# Reading a minibinder interface on a DUF3263 protein

A lone tyrosine is the only aromatic residue in the binding site studied here, a largely helical, arginine-rich surface of a DUF3263 domain-containing protein from Actinomycetota.

Target sequence: MDDLTERQLEILEFERQWWRYAGAKAVEIERQLEMTPVAYYRALNAVIDLPAAMEHDPTLVRRLQRARTLRRRRRSGRAFRIAEA

Starting minibinder, 91 residues: SELLRQAESFMGQVRRATRQIAAAPGDPRERRRLRRRRHRYLRELVRVEEAAEADGDPELLDVLDQLFDDYPDEVARAAAAAATGISSSSA

Predicted structure:
């Protein structure tokens, strides 16, 4: 049974409550976690695929996985506008 | 990866310019200059996305989706500028 690391728990906790802070998400990522936003999202995307994360907070993990799926589906619309150059 | 490092660098510059725009007094020339600088780095992020798509890097594409969600209006403006060629050849 692989438990979540302390850093992985911090990432999930940040996702649960970042909206409570007045600053932009990227600013709070750097301030609270001392991570770049790129490093943060890379770690978050890996964490939500872990079985231990689903066991820890299934409502949060399902929401984050769904958001990722929706972003992937929308990507072709964005990529089309960007690629028109 | 090199593309990931570029994404980190360019997004850092977008964030810096955003803070400078928020802190700028009412000087419209300074605000315009900062917006143009931010726009240039957003175009660089568009190039990183194109390269990540060409390389077949789904992990980086997922990260870029999330970064662009933070700046949806700016991404739309960069895409429009790239489509017309204004951002690279008419400066």

Nothing here is measured in a laboratory: structures and binding effects alike are computed predictions. Each candidate is made from the template, meaning the best design so far, and is compared with it. All mutations are in the binder.

## Helices 2 and 3

Q: What does E49Y, in binder helix 2, do to predicted binding?

A: It is expected to help. The binder's Glu49 forms a salt bridge with target Arg78, whereas Tyr49 lies against target Arg75 and hydrogen-bonds to it. The binder also shifts, and its Leu61 backbone gains a hydrogen bond to Arg75, so the benefit may come partly from the new placement. This candidate becomes the template.

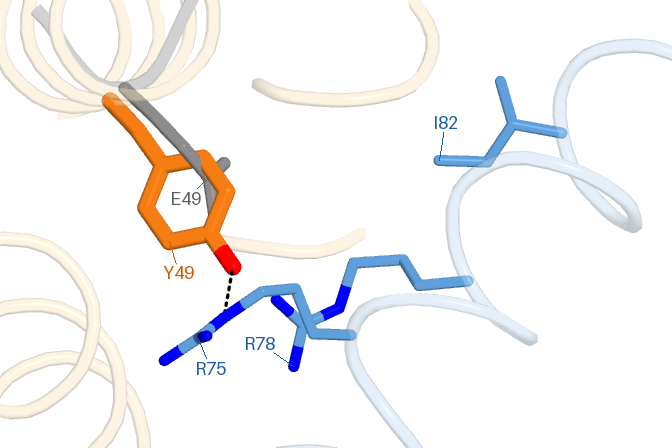
E49Y with target Arg75, Arg78 and Ile82, showing the old side chain in gray, the new one in orange and target residues in blue. Throughout, dashed lines are the polar contacts of just the one model drawn; the text goes by what most predictions agree on, which may be fewer bonds.

Q: How do D65W and Q66V fare together in helix 3?

A: They are predicted to destabilize the complex severely. In the template, Asp65 pairs with target Arg75, while Gln66 touches target Tyr41 and Arg71 and hydrogen-bonds to Asn45. The candidate cannot be placed reliably, so its contacts are unknown. Losing polar partners is a plausible cause, but neither mutation can be singled out.

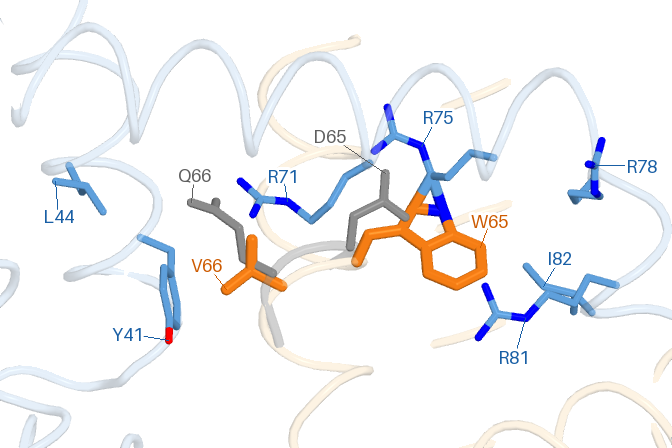
D65W and Q66V near target Tyr41, Arg71, Arg75 and Arg78.

Q: What about D62Q with Q66Y, on the same helix?

A: Predicted binding is greatly reduced. Binder Asp62 touches target Arg68 and forms salt bridges with Arg72 and Arg75; neutral Gln62 hydrogen-bonds to target Asn45 instead. Tyr66 spreads over target Tyr41, Leu44, Asn45 and Arg71 without the glutamine's hydrogen bond. The lost charge pairing may matter, though the two effects cannot be separated.

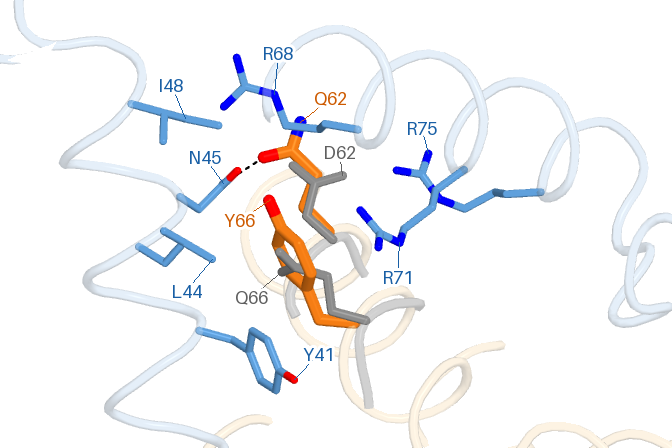
D62Q and Q66Y among target Tyr41, Asn45, Arg68, Arg71 and Arg75.

Q: What follows from L61A in helix 3?

A: The modelled interface deteriorates. Binder Leu61 meets target Arg75 through both packing and a backbone hydrogen bond. Ala61 still touches it, but the hydrogen bond is gone. Alanine has the same backbone groups, so the larger side chain may serve to hold the arginine in position.

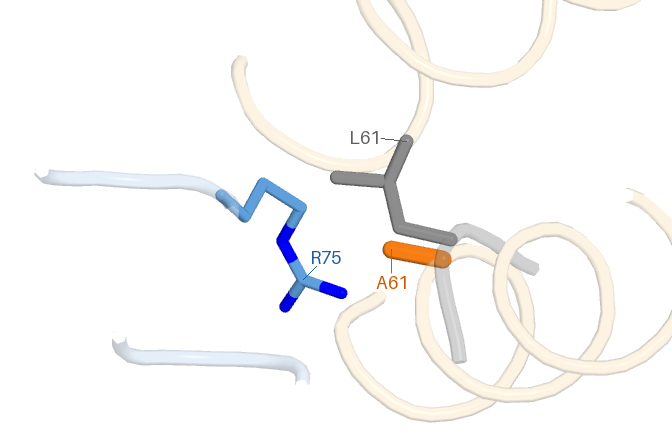
L61A beside target Arg75.

Q: How does the complex respond to V63F, also in helix 3?

A: This candidate is far less likely to bind, by the model. The template's Val63 nestles among target Val38, Tyr41 and Arg42. No dependable arrangement emerges with phenylalanine, which suggests that a ring is too large for the space.

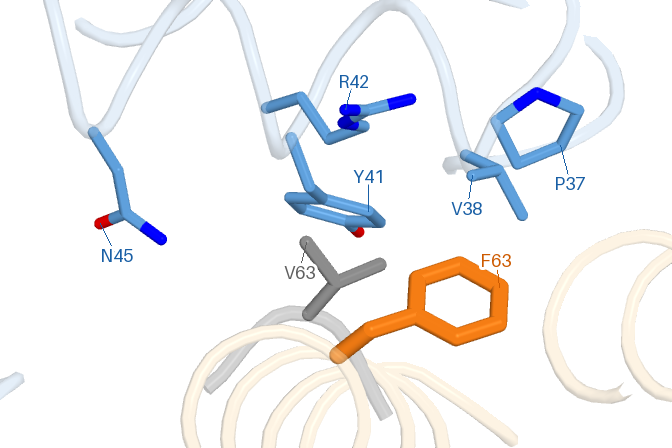
V63F with target Val38, Tyr41 and Arg42.

## Helix 4

Q: What is the effect of A79R in helix 4?

A: Predicted binding is improved, and Arg79 joins Tyr49 in the template. Ala79 has no lasting contact in the preceding template, while Arg79 reaches target Arg78. Binder Tyr49 gains a hydrogen bond to that residue too, although the Leu61 backbone bond is lost. Arginines can stack despite their like charges, so added packing may outweigh the repulsion.

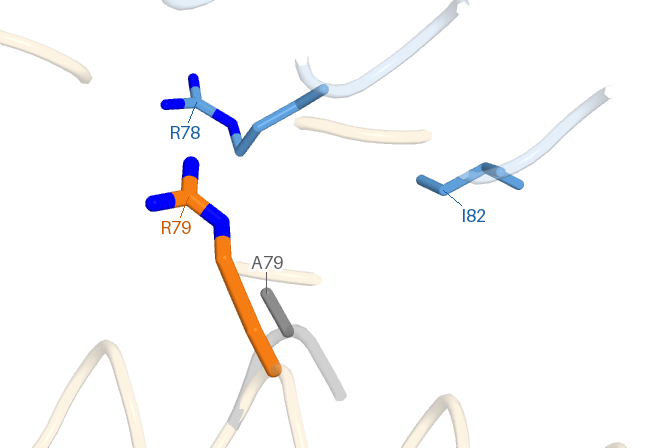
A79R near target Arg78 and Ile82.

## Helices 1 and 3 and their surroundings

Q: What happens when R15Y in helix 1 accompanies L61W in helix 3?

A: The pair is expected to hurt considerably. Binder Arg15 touches target Pro37 and forms a salt bridge with Glu30; Tyr15 contacts target Ala26, Pro37 and Val38 but cannot pair charges. Trp61 stays against target Arg75 and restores the backbone hydrogen bond. Despite new salt bridges elsewhere, binder Leu4 leaves target Arg42 and binder Glu8 leaves target Thr36. A disturbed helix 1 may be responsible, but either mutation could contribute.

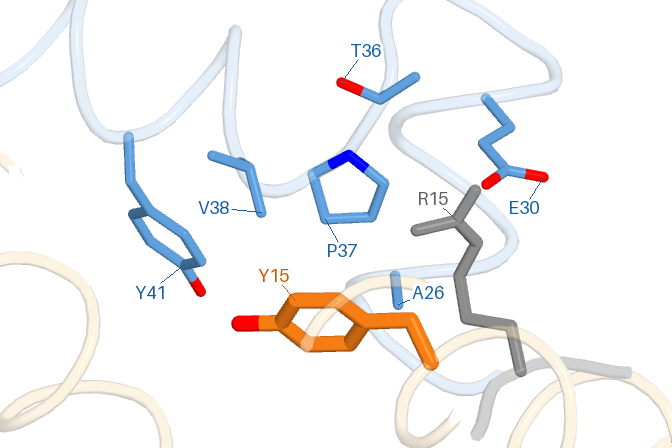
R15Y with target Ala26, Glu30, Pro37 and Val38.

Q: How does a candidate with Q66M in helix 3 and A83S in helix 4 compare?

A: Predicted binding is essentially unchanged, and the template stays. Met66 touches target Tyr41 and Asn45, giving up the glutamine's hydrogen bond and its contact with target Arg71. Binder Asp62 picks up a hydrogen bond to Asn45, perhaps compensating. Neither Ala83 nor Ser83 engages the target consistently.

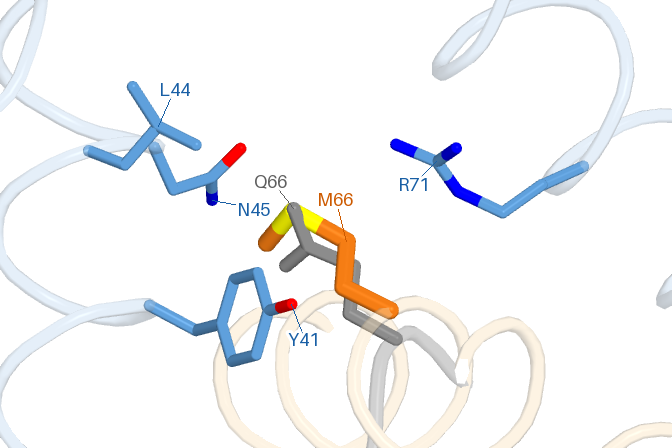
Q66M beside target Tyr41, Leu44, Asn45 and Arg71.

Q: What does P58D do, early in helix 3?

A: It is expected neither to help nor to hurt. Binder Pro58 only grazes target Arg75, whereas Asp58 forms a salt bridge with it. That arginine already has acidic partners, so another may add little, and binder Arg79 meanwhile loses its packing against target Arg78.

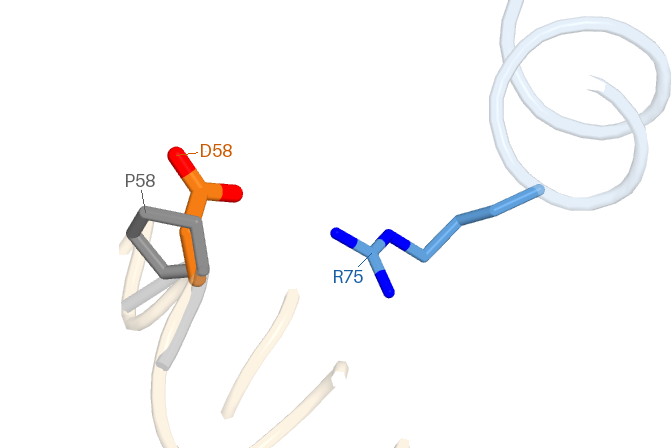
P58D next to target Arg75.

Q: And V63M, further along helix 3?

A: The modelled interface deteriorates sharply. Met63 keeps the valine's contacts with target Val38 and Tyr41 but loses Arg42. Binder Leu4 also parts from Arg42, and binder Glu8 from target Thr36. Together with V63F, this suggests that a larger side chain, even a flexible one, keeps the binder from seating closely.

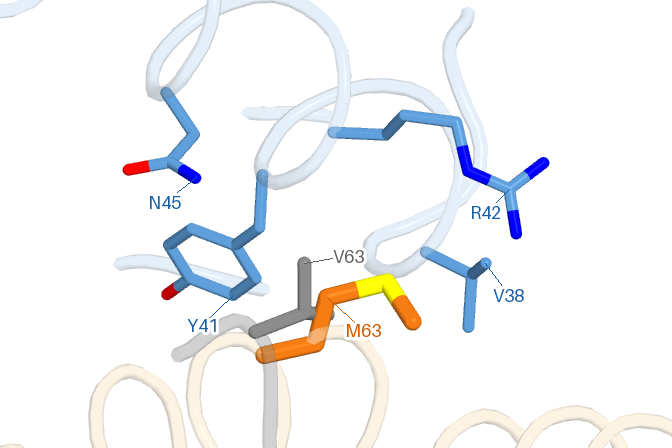
V63M among target Val38, Tyr41, Arg42 and Asn45.

Q: What comes of reversing a charge in helix 1 with E8R?

A: The candidate is about as likely to bind as the template, by the model. Binder Glu8 hydrogen-bonds to target Thr36 and rests against Val38. Arg8 keeps the Val38 contact, drops the hydrogen bond and approaches the like-charged target Arg42. The bond to Thr36 therefore seems dispensable on its own.

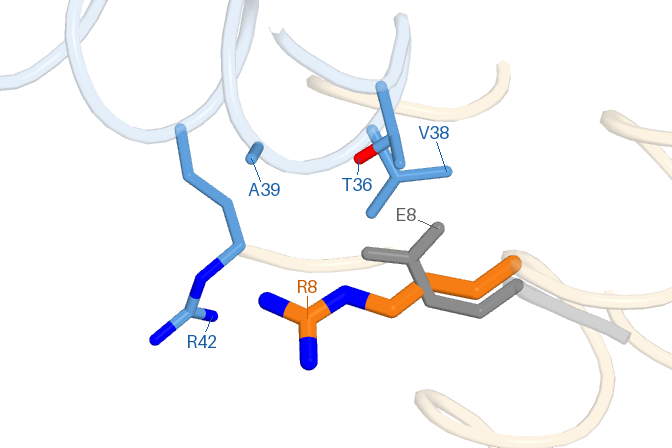
E8R with target Thr36, Val38, Ala39 and Arg42.

Q: How does P25A, in a binder loop, affect the complex?

A: Its predicted stability stays about the same. Neither proline nor alanine holds a contact with the target here, and the loop appears to tolerate losing the rigid ring. The template still carries just E49Y and A79R.

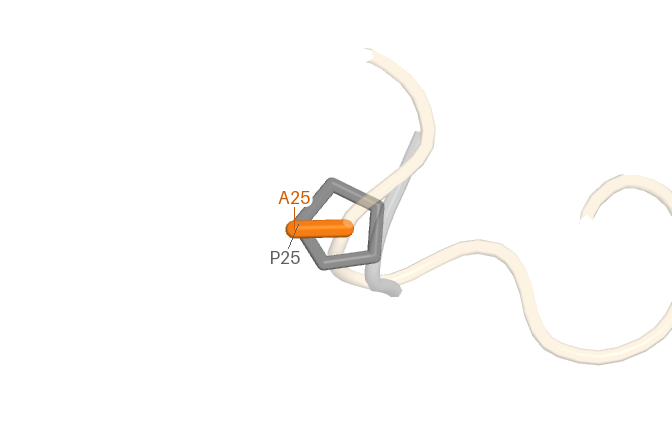
P25A, with no target residue near enough to be drawn.

## Around the target's lysine and arginines

Q: What results from Y49E in helix 2 combined with D70L in helix 3?

A: The combination is predicted to stabilize the complex and becomes the template. Tyr49 gives up its contact with target Arg75 and its hydrogen bond to Arg78, and the restored Glu49 forms a salt bridge with Arg78. Asp70 only brushes target Lys25 and Ala26, while Leu70 settles against Lys25. Elsewhere, binder Arg19 pairs with target Glu30 and binder Leu67 reaches target Val38, while binder Asp65 trades its bridge to Arg78 for contact with target Arg71.

Neither mutation can take the credit alone. Glutamate may suit position 49 better now that binder Arg79 is present, or the change at 70 may outweigh a cost at 49.

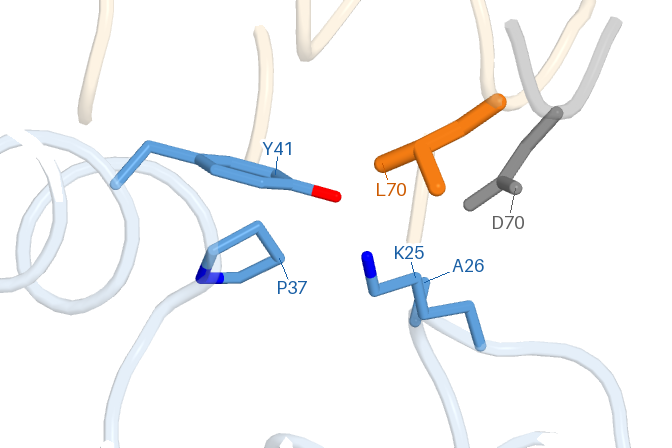
D70L near target Lys25, Ala26, Pro37 and Tyr41.

Q: How do L4D in helix 1 and D69F in helix 3 fare?

A: Predicted binding is reduced. Asp4 replaces the leucine's packing against target Arg42 with a salt bridge. Phe69 loses the aspartate's salt bridge to target Arg74 and merely skims that residue and Ala22. Lost packing at 4 or a poorly buried ring at 69 could each explain the decline.

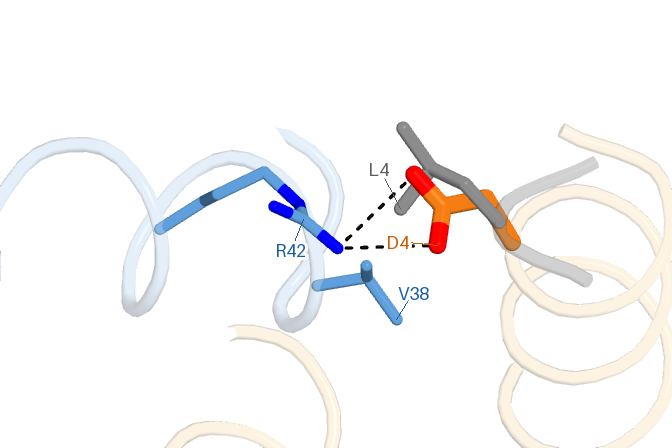
L4D beside target Val38 and Arg42.

Q: What does D69L do on its own in helix 3?

A: The modelled interface is about as good as before. The salt bridge to target Arg74 disappears, and Leu69 makes only glancing contact with target Arg71. Losing this bridge is thus unlikely to be the whole explanation for the previous candidate.

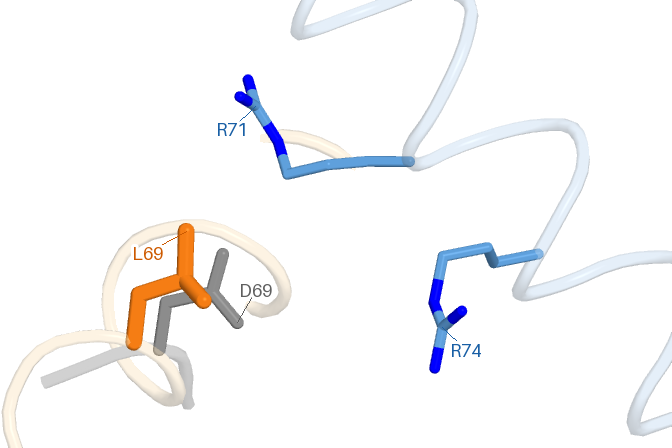
D69L with target Arg71 and Arg74.

Q: What happens with L70E, at the next position?

A: Little change in binding is predicted. Glu70 lies against target Lys25 as leucine does, with no salt bridge despite the opposite charges, and binder Leu67 loses contact with target Val38. Reaching the lysine may matter more here than being hydrophobic.

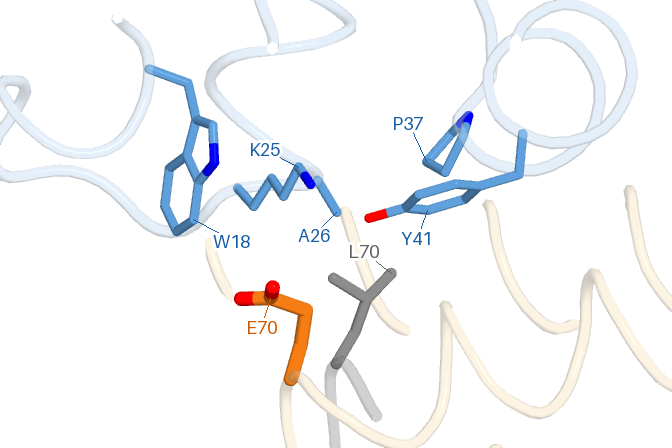
L70E among target Trp18, Lys25, Ala26 and Tyr41.

Q: And an aromatic ring at the same place, L70F?

A: This too leaves predicted binding about the same. Phe70 keeps the leucine's contact with target Lys25 and extends to Ala26 and Tyr41. There appears to be room for a ring, but the wider contact brings no clear computed gain, and the template keeps Leu70.

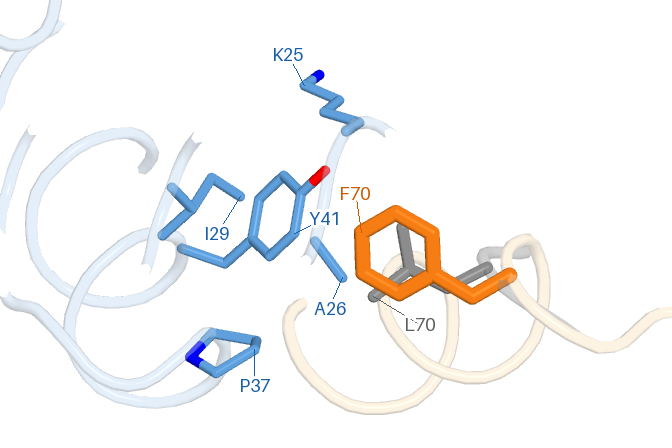
L70F with target Lys25, Ala26, Ile29 and Tyr41.

## The periphery of the interface

Q: What is the effect of V14I in helix 1 with G85S in the binder's tail?

A: The pair is predicted to be roughly neutral. Neither position keeps up a contact with the target before or after, so these modest substitutions probably leave the binding face undisturbed.

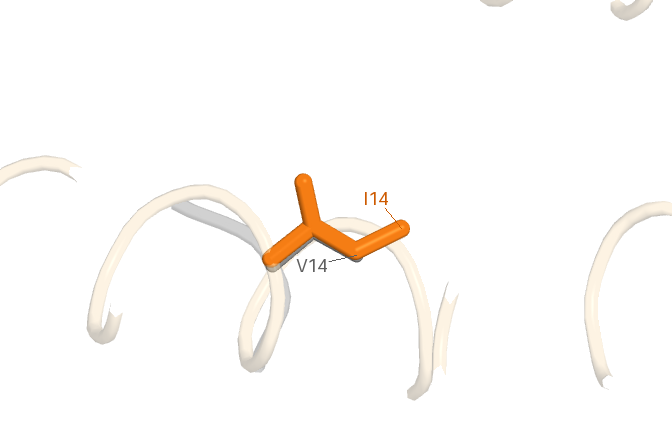
V14I, with no target residue within drawing distance.

Q: How does lengthening an acid in helix 3, D69E, turn out?

A: By the model, binding is about equally likely, and the template is retained. Glu69 preserves the aspartate's salt bridge with target Arg74 and adds contact with Arg71. Since aspartate, glutamate and leucine fare alike, this position seems to contribute little through its charge.

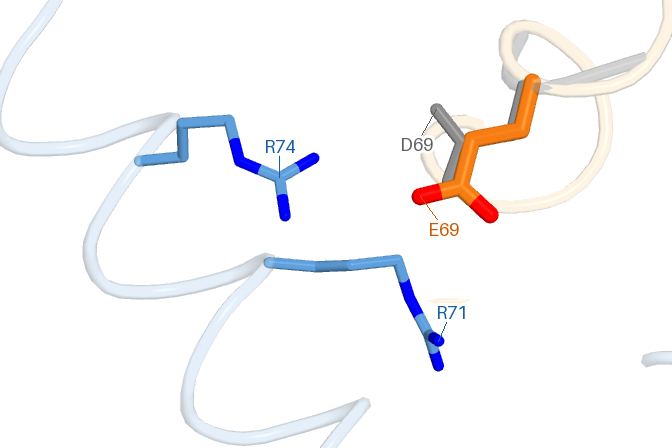
D69E beside target Arg71 and Arg74.

## The whole interface

The best design overall is the template formed by Y49E and D70L. With position 49 back at glutamate, it differs from the start only by D70L and A79R. Its predicted binding is greatly improved over the start, and its interface is modelled with confidence.

Final sequence: SELLRQAESFMGQVRRATRQIAAAPGDPRERRRLRRRRHRYLRELVRVEEAAEADGDPELLDVLDQLFDLYPDEVARARAAAATGISSSSA

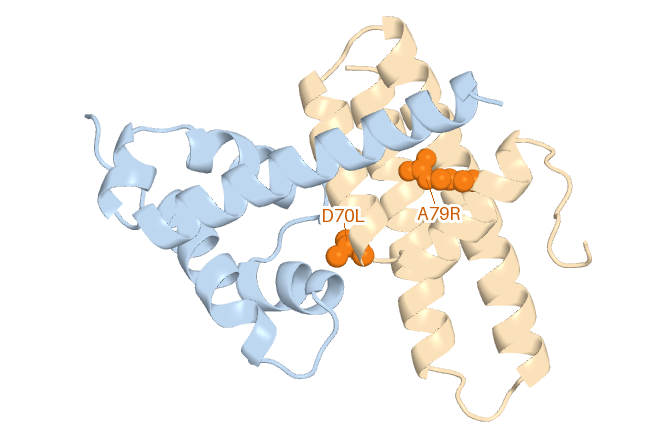
The final complex, with the target in pale blue, the binder in pale orange and the side chains that differ from the start as orange spheres.

The predictions favor a binder whose helix 3 carries the interface. Its Val63 and Leu67 cover target Val38 and Tyr41, and Gln66 lies against that tyrosine while hydrogen-bonding to target Asn45. Binder Asp62 and Asp65 supply negative charge to the target's arginine-rich helix, and Leu61 is preferred to alanine beside target Arg75. On one flank, binder Arg15 and Arg19 pair with target Glu30, and binder Leu4 rests against target Arg42. On the other, binder Glu49 and Arg79 meet target Arg78, with arginine favored over alanine at 79.

The models allow latitude at binder positions 8, 58 and 69, accept methionine at 66, and treat leucine, glutamate and phenylalanine alike at 70. Their clearest warning is against enlarging Val63. With less certainty, because the mutations come in pairs, they also disfavor removing the acids at 62 and 65, placing valine or tyrosine at 66, and combining R15Y with L61W or L4D with D69F.